Mutations in a nanobody designed against a viral nucleotide modification associated domain

The surface covered by the binder was largely helical, with a hydrophobic stretch bordered by polar and charged side chains. It belonged to a nucleotide modification associated domain-containing protein from Prokaryotic dsDNA virus sp., and the binder was a nanobody. All structures and effects described here were computed, and none was measured experimentally.

Target sequence: MTDQTFHTALKEMAELHDKKNLDYGTDEDPFANVRASEEFGIPAWLGAIVRANDKMSRLKTFAKKRQLANESVEDSLLDLANYAVIALVLYRQAEAIHGREAPEVNG

Starting nanobody sequence: QVQLVESGGGLVQPGGSLRLSCAASGITVRNSLMGWYRQAPGKQRELVARSLPGLFDSYADSVKGRFTISRDNDKSTVYLQMNSLKPEDTAVYYCNILDLAPPGGGAVNSWGQGTQVTVSS

Backbone model:
Amino acid sequence: MTDQTFHTALKEMAELHDKKNLDYGTDEDPFANVRASEEFGIPAWLGAIVRANDKMSRLKTFAKKRQLANESVEDSLLDLANYAVIALVLYRQAEAIHGREAPEVNG
Amino acid sequence: QVQLVESGGGLVQPGGSLRLSCAASGITVRNSLMGWYRQAPGKQRELVARSLPGLFDSYADSVKGRFTISRDNDKSTVYLQMNSLKPEDTAVYYCNILDLAPPGGGAVNSWGQGTQVTVSS
């Protein structure tokens, strides 16, 4: 059985992504802000993972202390999912230019 | 708006230790990429240490095992602990912080003014 609730969440994630595009970049380059990590010699997809890790830290705090509002937990989960997809997109773009960079970062 | 204030440099004998600090204001360090660079007279600036928050740190080969980068998110401060200092470590050391998600959007790349480290016998 296909789980329609999963597909509904994917649509919500995409809508959140579109509303937050200024956090990621500009109209000309939707990931310009995430790509700024390249100035440090860090692949852009790892820049997205750094931002995803912040969202994971917020979720760990909620699990420990139960101090976040329910909507804040959902926002953190959706943001985490969005950054994972952004990282995937950026990783694929880097694969077309440079090839895969498994766990090591060229500096 | 954004200010990086470096401290902890100075004159030290070979084999000594120094701890550099980079205090940040107007920027959060929790989610920021952080780096320490150095420039000796007549040489190009080189990366010394880099920290990716929650992932890993990396170091130039010349300082591995002697230098340690760290951060204190509550104090908005990044550190470079330098042990077993050698004359070739003499340089101006610069803190570099890149915030990928500032509150106003965009990305903010900030540099400190530099702090002198001199290692001489």

Residues are numbered sequentially along each chain, without an antibody numbering scheme. Mutations always refer to the binder, and each candidate was compared with the parent sequence, the best design up to that point.

The first candidate carried N96W in CDR3, where asparagine lay against target F40. Swapped into the parent sequence, the mutation was predicted to boost binding. Tryptophan kept that contact, binder W111 joined it, and binder R50 gained a hydrogen bond to the backbone of target G41. The broad indole ring probably covered the phenylalanine better than a small amide could. This candidate became the parent sequence.

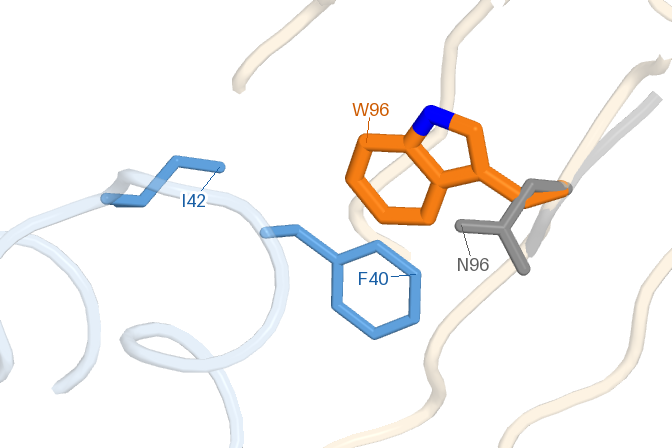
N96W beside target F40 and I42, with the old side chain in gray, the new one in orange and target residues in blue. Each close-up shows one of several predicted models, with close polar atoms joined by dashes; the text follows the consensus of the predictions, so the two can differ.

R50K/P53F altered CDR2, where arginine hydrogen-bonded to the backbone of target F40 and G41 and proline rested on target V50. All told, the variant was predicted to bind far more weakly. It yielded no reliable bound structure, so the contacts offered no explanation, and the parent sequence was kept.

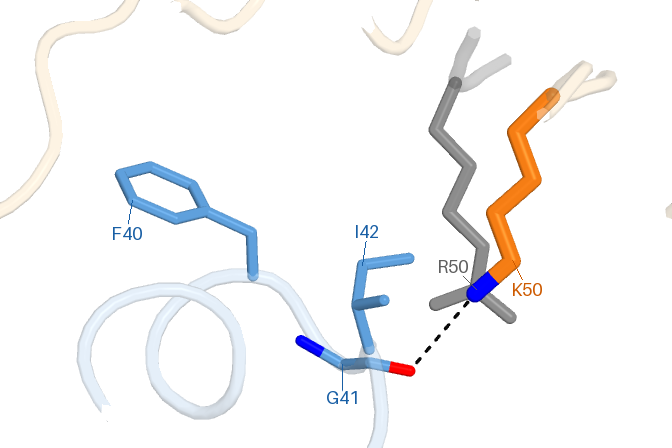
R50K with target F40, G41 and I42.

W96N/A101M removed the tryptophan from target F40 and replaced a CDR3 alanine that touched target R51. The modelled hold on the target became far looser. Methionine reached target R51 and D54, but binder A107 lost target N33 and binder N109 lost target F40. Undoing the earlier gain probably contributed, leaving methionine's share uncertain. The pair was discarded.

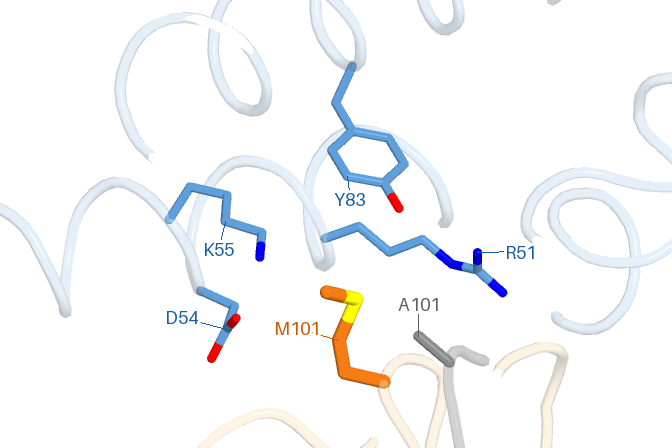
A101M with target R51, D54, K55 and Y83.

W96N/L100I combined the same reversion with a mutation of the CDR3 leucine that lay on target G47 and R51 and made a backbone hydrogen bond to target N33. There was reason to expect weaker binding. Isoleucine kept the packing without the hydrogen bond, while binder N109 and W111 left target F40. The reversion alone might have accounted for the decline, and neither mutation was retained.

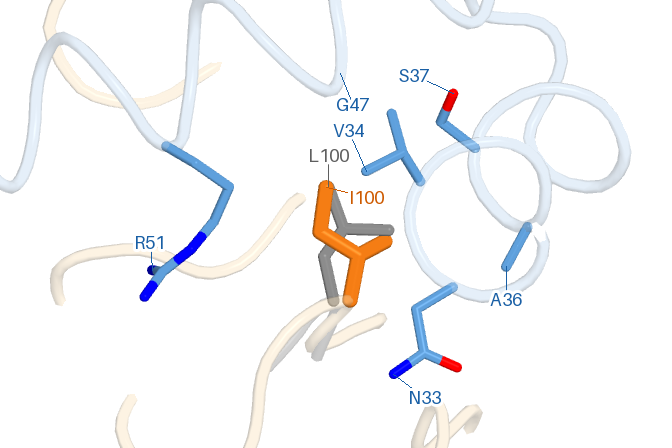
L100I with nearby target residues, including N33, G47 and R51.

F56M/A101Q replaced a CDR2 phenylalanine that grazed target L46 and the alanine beside target R51. When both were introduced, predicted affinity fell. Methionine found no lasting partner, binder L52 lost target L46, and glutamine gave up its packing on target R51 while its backbone bonded to target N33. Reduced packing at either site was a plausible cause, and the parent sequence stood.

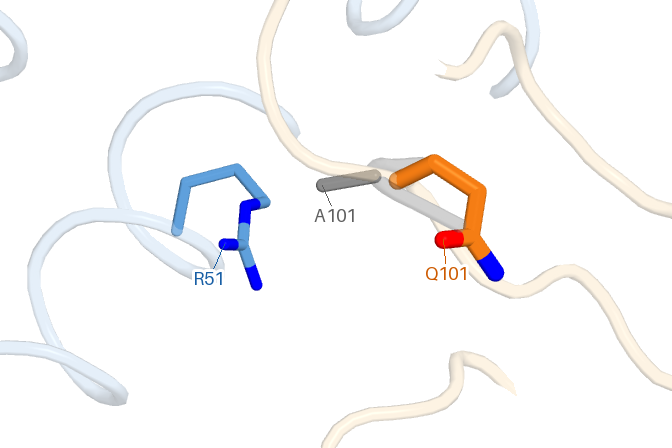
A101Q beside target R51.

S58T changed a CDR2 serine with no persistent target contact. Placed in the parent sequence, it did not appreciably alter predicted binding. Threonine also stayed clear of the target, presumably leaving its extra methyl group nothing to bury against. It was not adopted.

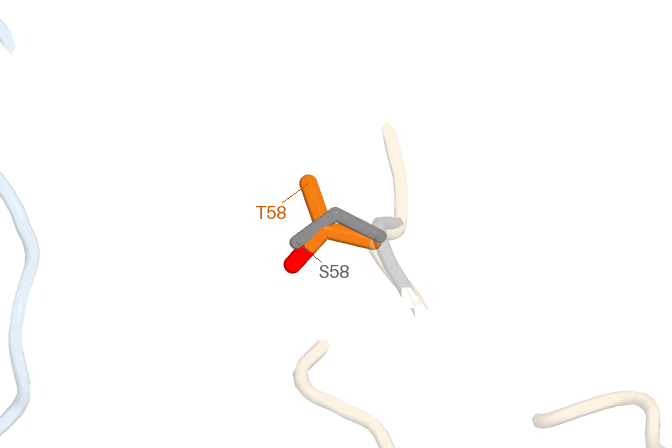
S58T, with no target residue near enough to be drawn.

R50D/G106I replaced the arginine bonded to the backbone of target F40 and G41, together with a CDR3 glycine that brushed target N33. Overall, the variant was predicted to bind far more weakly, and it was dropped. No dependable complex emerged. Aspartate is short and cannot donate hydrogen bonds to backbone carbonyls as arginine can, which offered one explanation, although isoleucine's effect could not be separated.

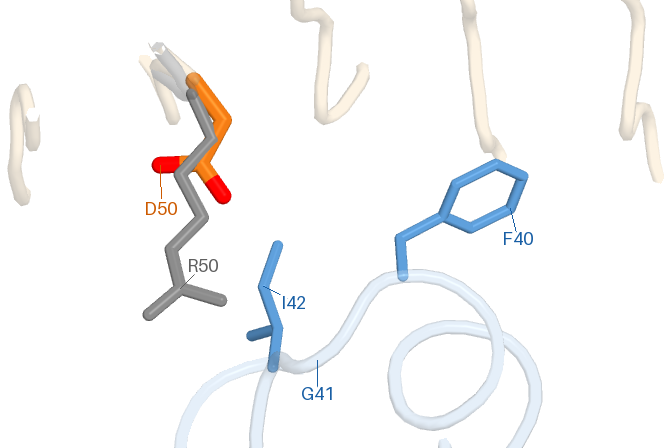
R50D, with the variant laid onto the earlier design's pose, beside target F40, G41 and I42.

W96N/A107G removed both the tryptophan on target F40 and a CDR3 alanine that touched target N33 and bonded to it through its backbone. The computed effect was a far looser hold. Glycine only skimmed target N33, and binder N109 and W111 again left target F40. Added loop flexibility may have compounded the loss of the aromatic ring. The parent sequence was unchanged.

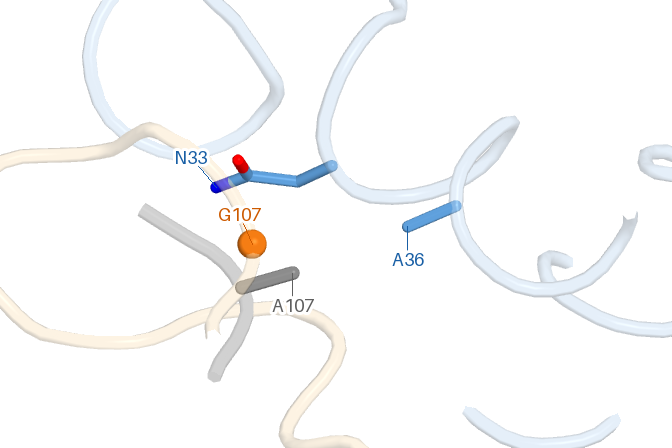
A107G with target N33 and A36.

W96E altered only the tryptophan against target F40. The calculations gave reason to expect weaker binding. Glutamate still touched the ring, but binder N109 lost it and binder L98 lost target S37. A carboxylate is costly to shield from water, so this site appeared to prefer a large nonpolar partner. Tryptophan was kept.

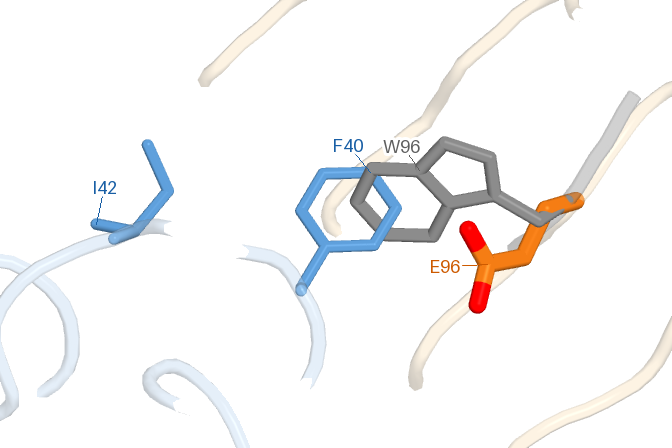
W96E with target F40 and I42.

G106L replaced the glycine at the fringe of target N33. With leucine introduced, predicted affinity held steady. The side chain made glancing contact with target G25, T26 and N33, and the backbone of binder G105 gained a hydrogen bond to target N33. This edge seemingly had room for bulk but buried little of it, and the mutation was set aside.

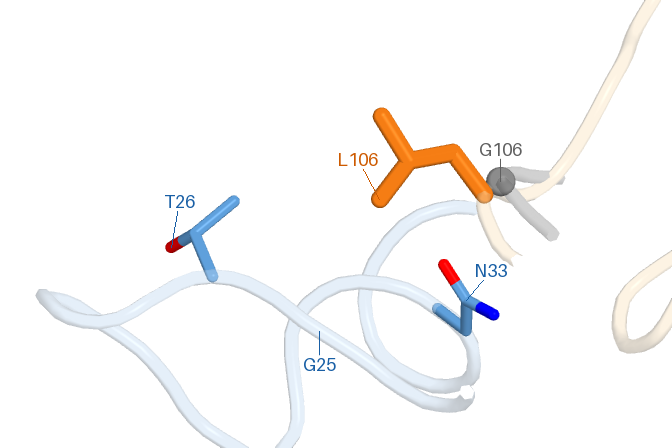
G106L with target G25, T26 and N33.

L100M changed the leucine that lay on target G47 and R51 and bonded through its backbone to target N33. Swapped in, methionine left predicted binding about the same. It preserved these interactions and extended its packing to target N33, V34 and V50. Its flexibility may have offset the wider coverage, and leucine remained.

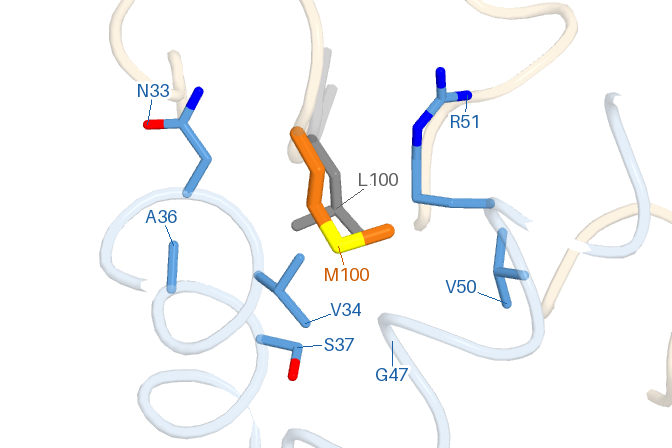
L100M with nearby target residues, including N33, V34, G47, V50 and R51.

N31K/S58T replaced a CDR1 asparagine hydrogen-bonded to target D54, along with the serine that lay off the interface. All told, the variant was predicted to bind more strongly. Lysine lay against target D54, though also near the like-charged target R51, and threonine grazed target N106. Since S58T alone had been neutral, lysine was the likelier contributor, perhaps through attraction to the aspartate, although it showed no salt bridge. Both mutations entered the parent sequence.

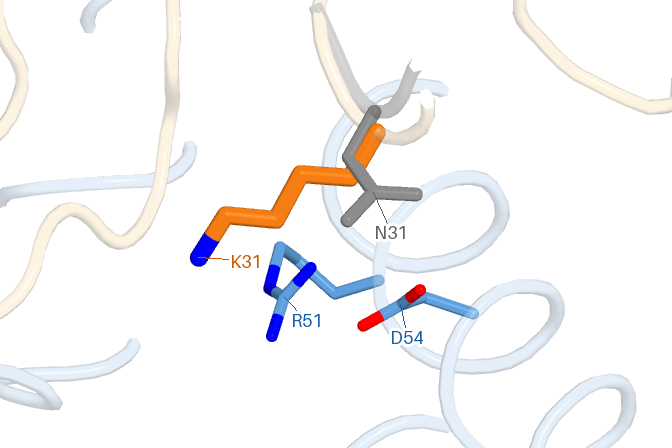
N31K with target R51 and D54.

P53T/L55I changed the CDR2 tip, where proline touched target V50 and bonded through its backbone to target N53, and leucine covered target I49, V50 and N53. The predicted hold became far looser. The binder shifted, threonine touched only target N53, and isoleucine lost stable contact. The original pair probably gave the loop a shape that the two beta-branched residues could not reproduce, and it was retained.

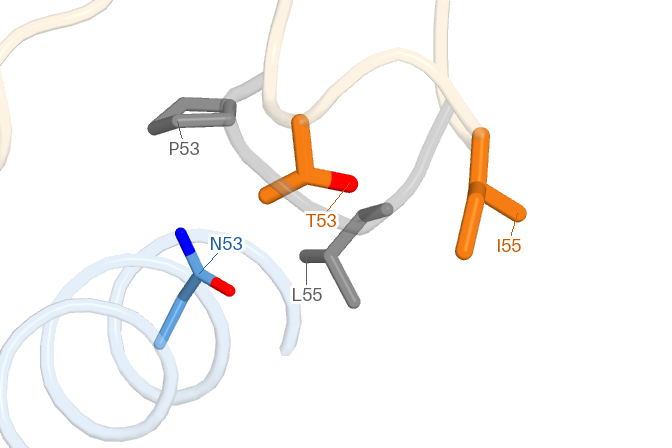
P53T/L55I near target N53, with the old binder laid onto the new pose.

R50K/Y59F exchanged the arginine that touched target G41 and I42 and bonded to the backbone of target F40, plus a CDR2 tyrosine away from the target. Binding was expected to be neither stronger nor weaker. Lysine stayed on target I42 and bonded to the backbone of target G41, while phenylalanine made no steady contact. A long, positive hydrogen-bond donor apparently sufficed, which pointed to P53F as the likelier problem in R50K/P53F. The parent sequence was kept.

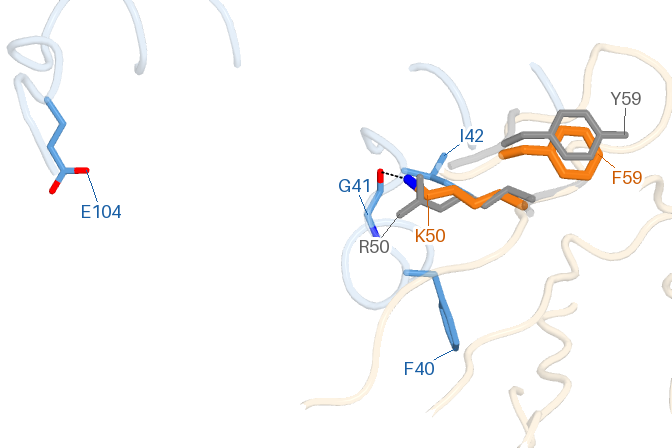
R50K/Y59F with target F40, G41, I42 and E104.

R30Y/T58V replaced a CDR1 arginine salt-bridged to target D54 and the threonine at the margin of target N106. When the pair was put in, predicted affinity fell. Tyrosine hydrogen-bonded to target R58 instead, and valine had no regular partner. Losing the charge pair was the more plausible cause, though it was not isolated. Neither mutation was carried forward.

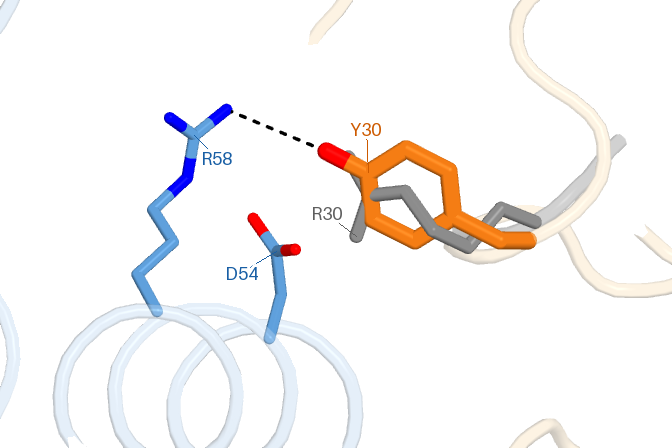
R30Y with target D54 and R58.

L98Y/G105D altered a CDR3 leucine seated on target A36, S37 and F40 and a glycine that brushed target N33. In the parent sequence, these mutations were predicted to impair binding severely. The binder moved, tyrosine kept only target A36, aspartate made no lasting contact, and binder A107 lost its hydrogen bond to target N33. Tyrosine may have been too large for the site, or aspartate may have disturbed the loop. The candidate was abandoned.

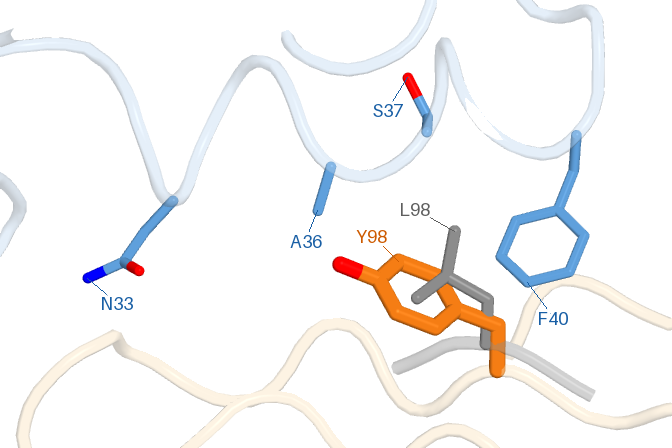
L98Y with target N33, A36, S37 and F40.

L52Y/G106L replaced a CDR2 leucine lying on target I42 and V50 and the glycine near target N33. Taken together, the mutations were predicted to strengthen binding. Tyrosine covered target I42 and L46, while the new leucine only skimmed target G25 and N33. Because G106L had been neutral in an earlier parent sequence, the gain probably came from fitting an aromatic ring onto this hydrophobic patch, despite some lost packing elsewhere. Both were retained.

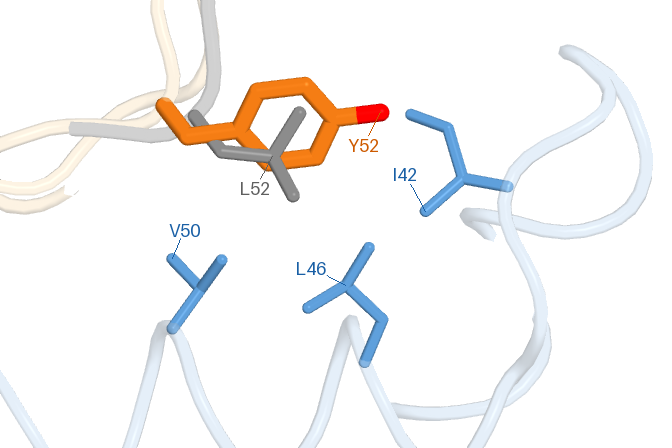
L52Y with target I42, L46 and V50.

This last candidate was the best overall. It carried N31K/L52Y/S58T/N96W/G106L, had a confidently modelled interface and was predicted to bind far better than the starting design.

Final nanobody sequence: QVQLVESGGGLVQPGGSLRLSCAASGITVRKSLMGWYRQAPGKQRELVARSYPGLFDTYADSVKGRFTISRDNDKSTVYLQMNSLKPEDTAVYYCWILDLAPPGGLAVNSWGQGTQVTVSS

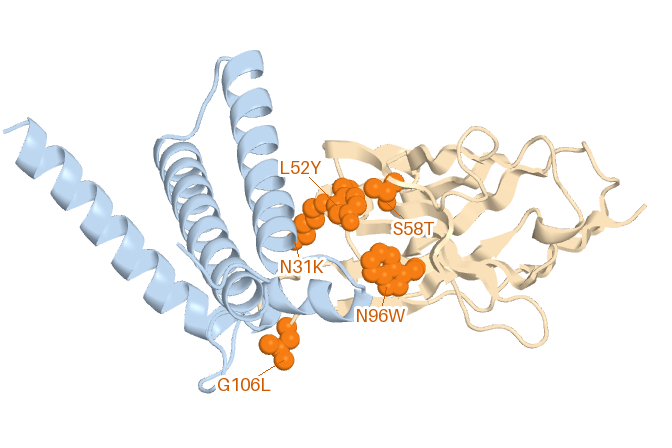
The final complex, with the target in pale blue, the binder in pale orange and side chains that differ from the start as orange spheres.

The predictions favored a binder that covered the target's hydrophobic stretch with well-fitted nonpolar side chains. The clearest preference was for tryptophan at binder position 96, against target F40. Tyrosine at 52 appeared to suit target I42 and L46, leucine at 98 fitted target A36, S37 and F40, and either leucine or methionine served at 100, over target G47 and R51. Binder P53 and L55 lay across target V50 and N53.

Around this core, the predictions favored positive residues at binder positions 30 and 31 facing target D54, arginine or lysine at 50 to bond with the target backbone, and alanine at 107 beside target N33. Binder positions 58 and 106 accepted some substitutions with little effect. Asparagine and glutamate at 96 were disfavored. On the less certain evidence of paired mutations, the other things to avoid were an acid at 50, reshaping the CDR2 tip, enlarging binder L98 or A101, and giving up the salt bridge to target D54.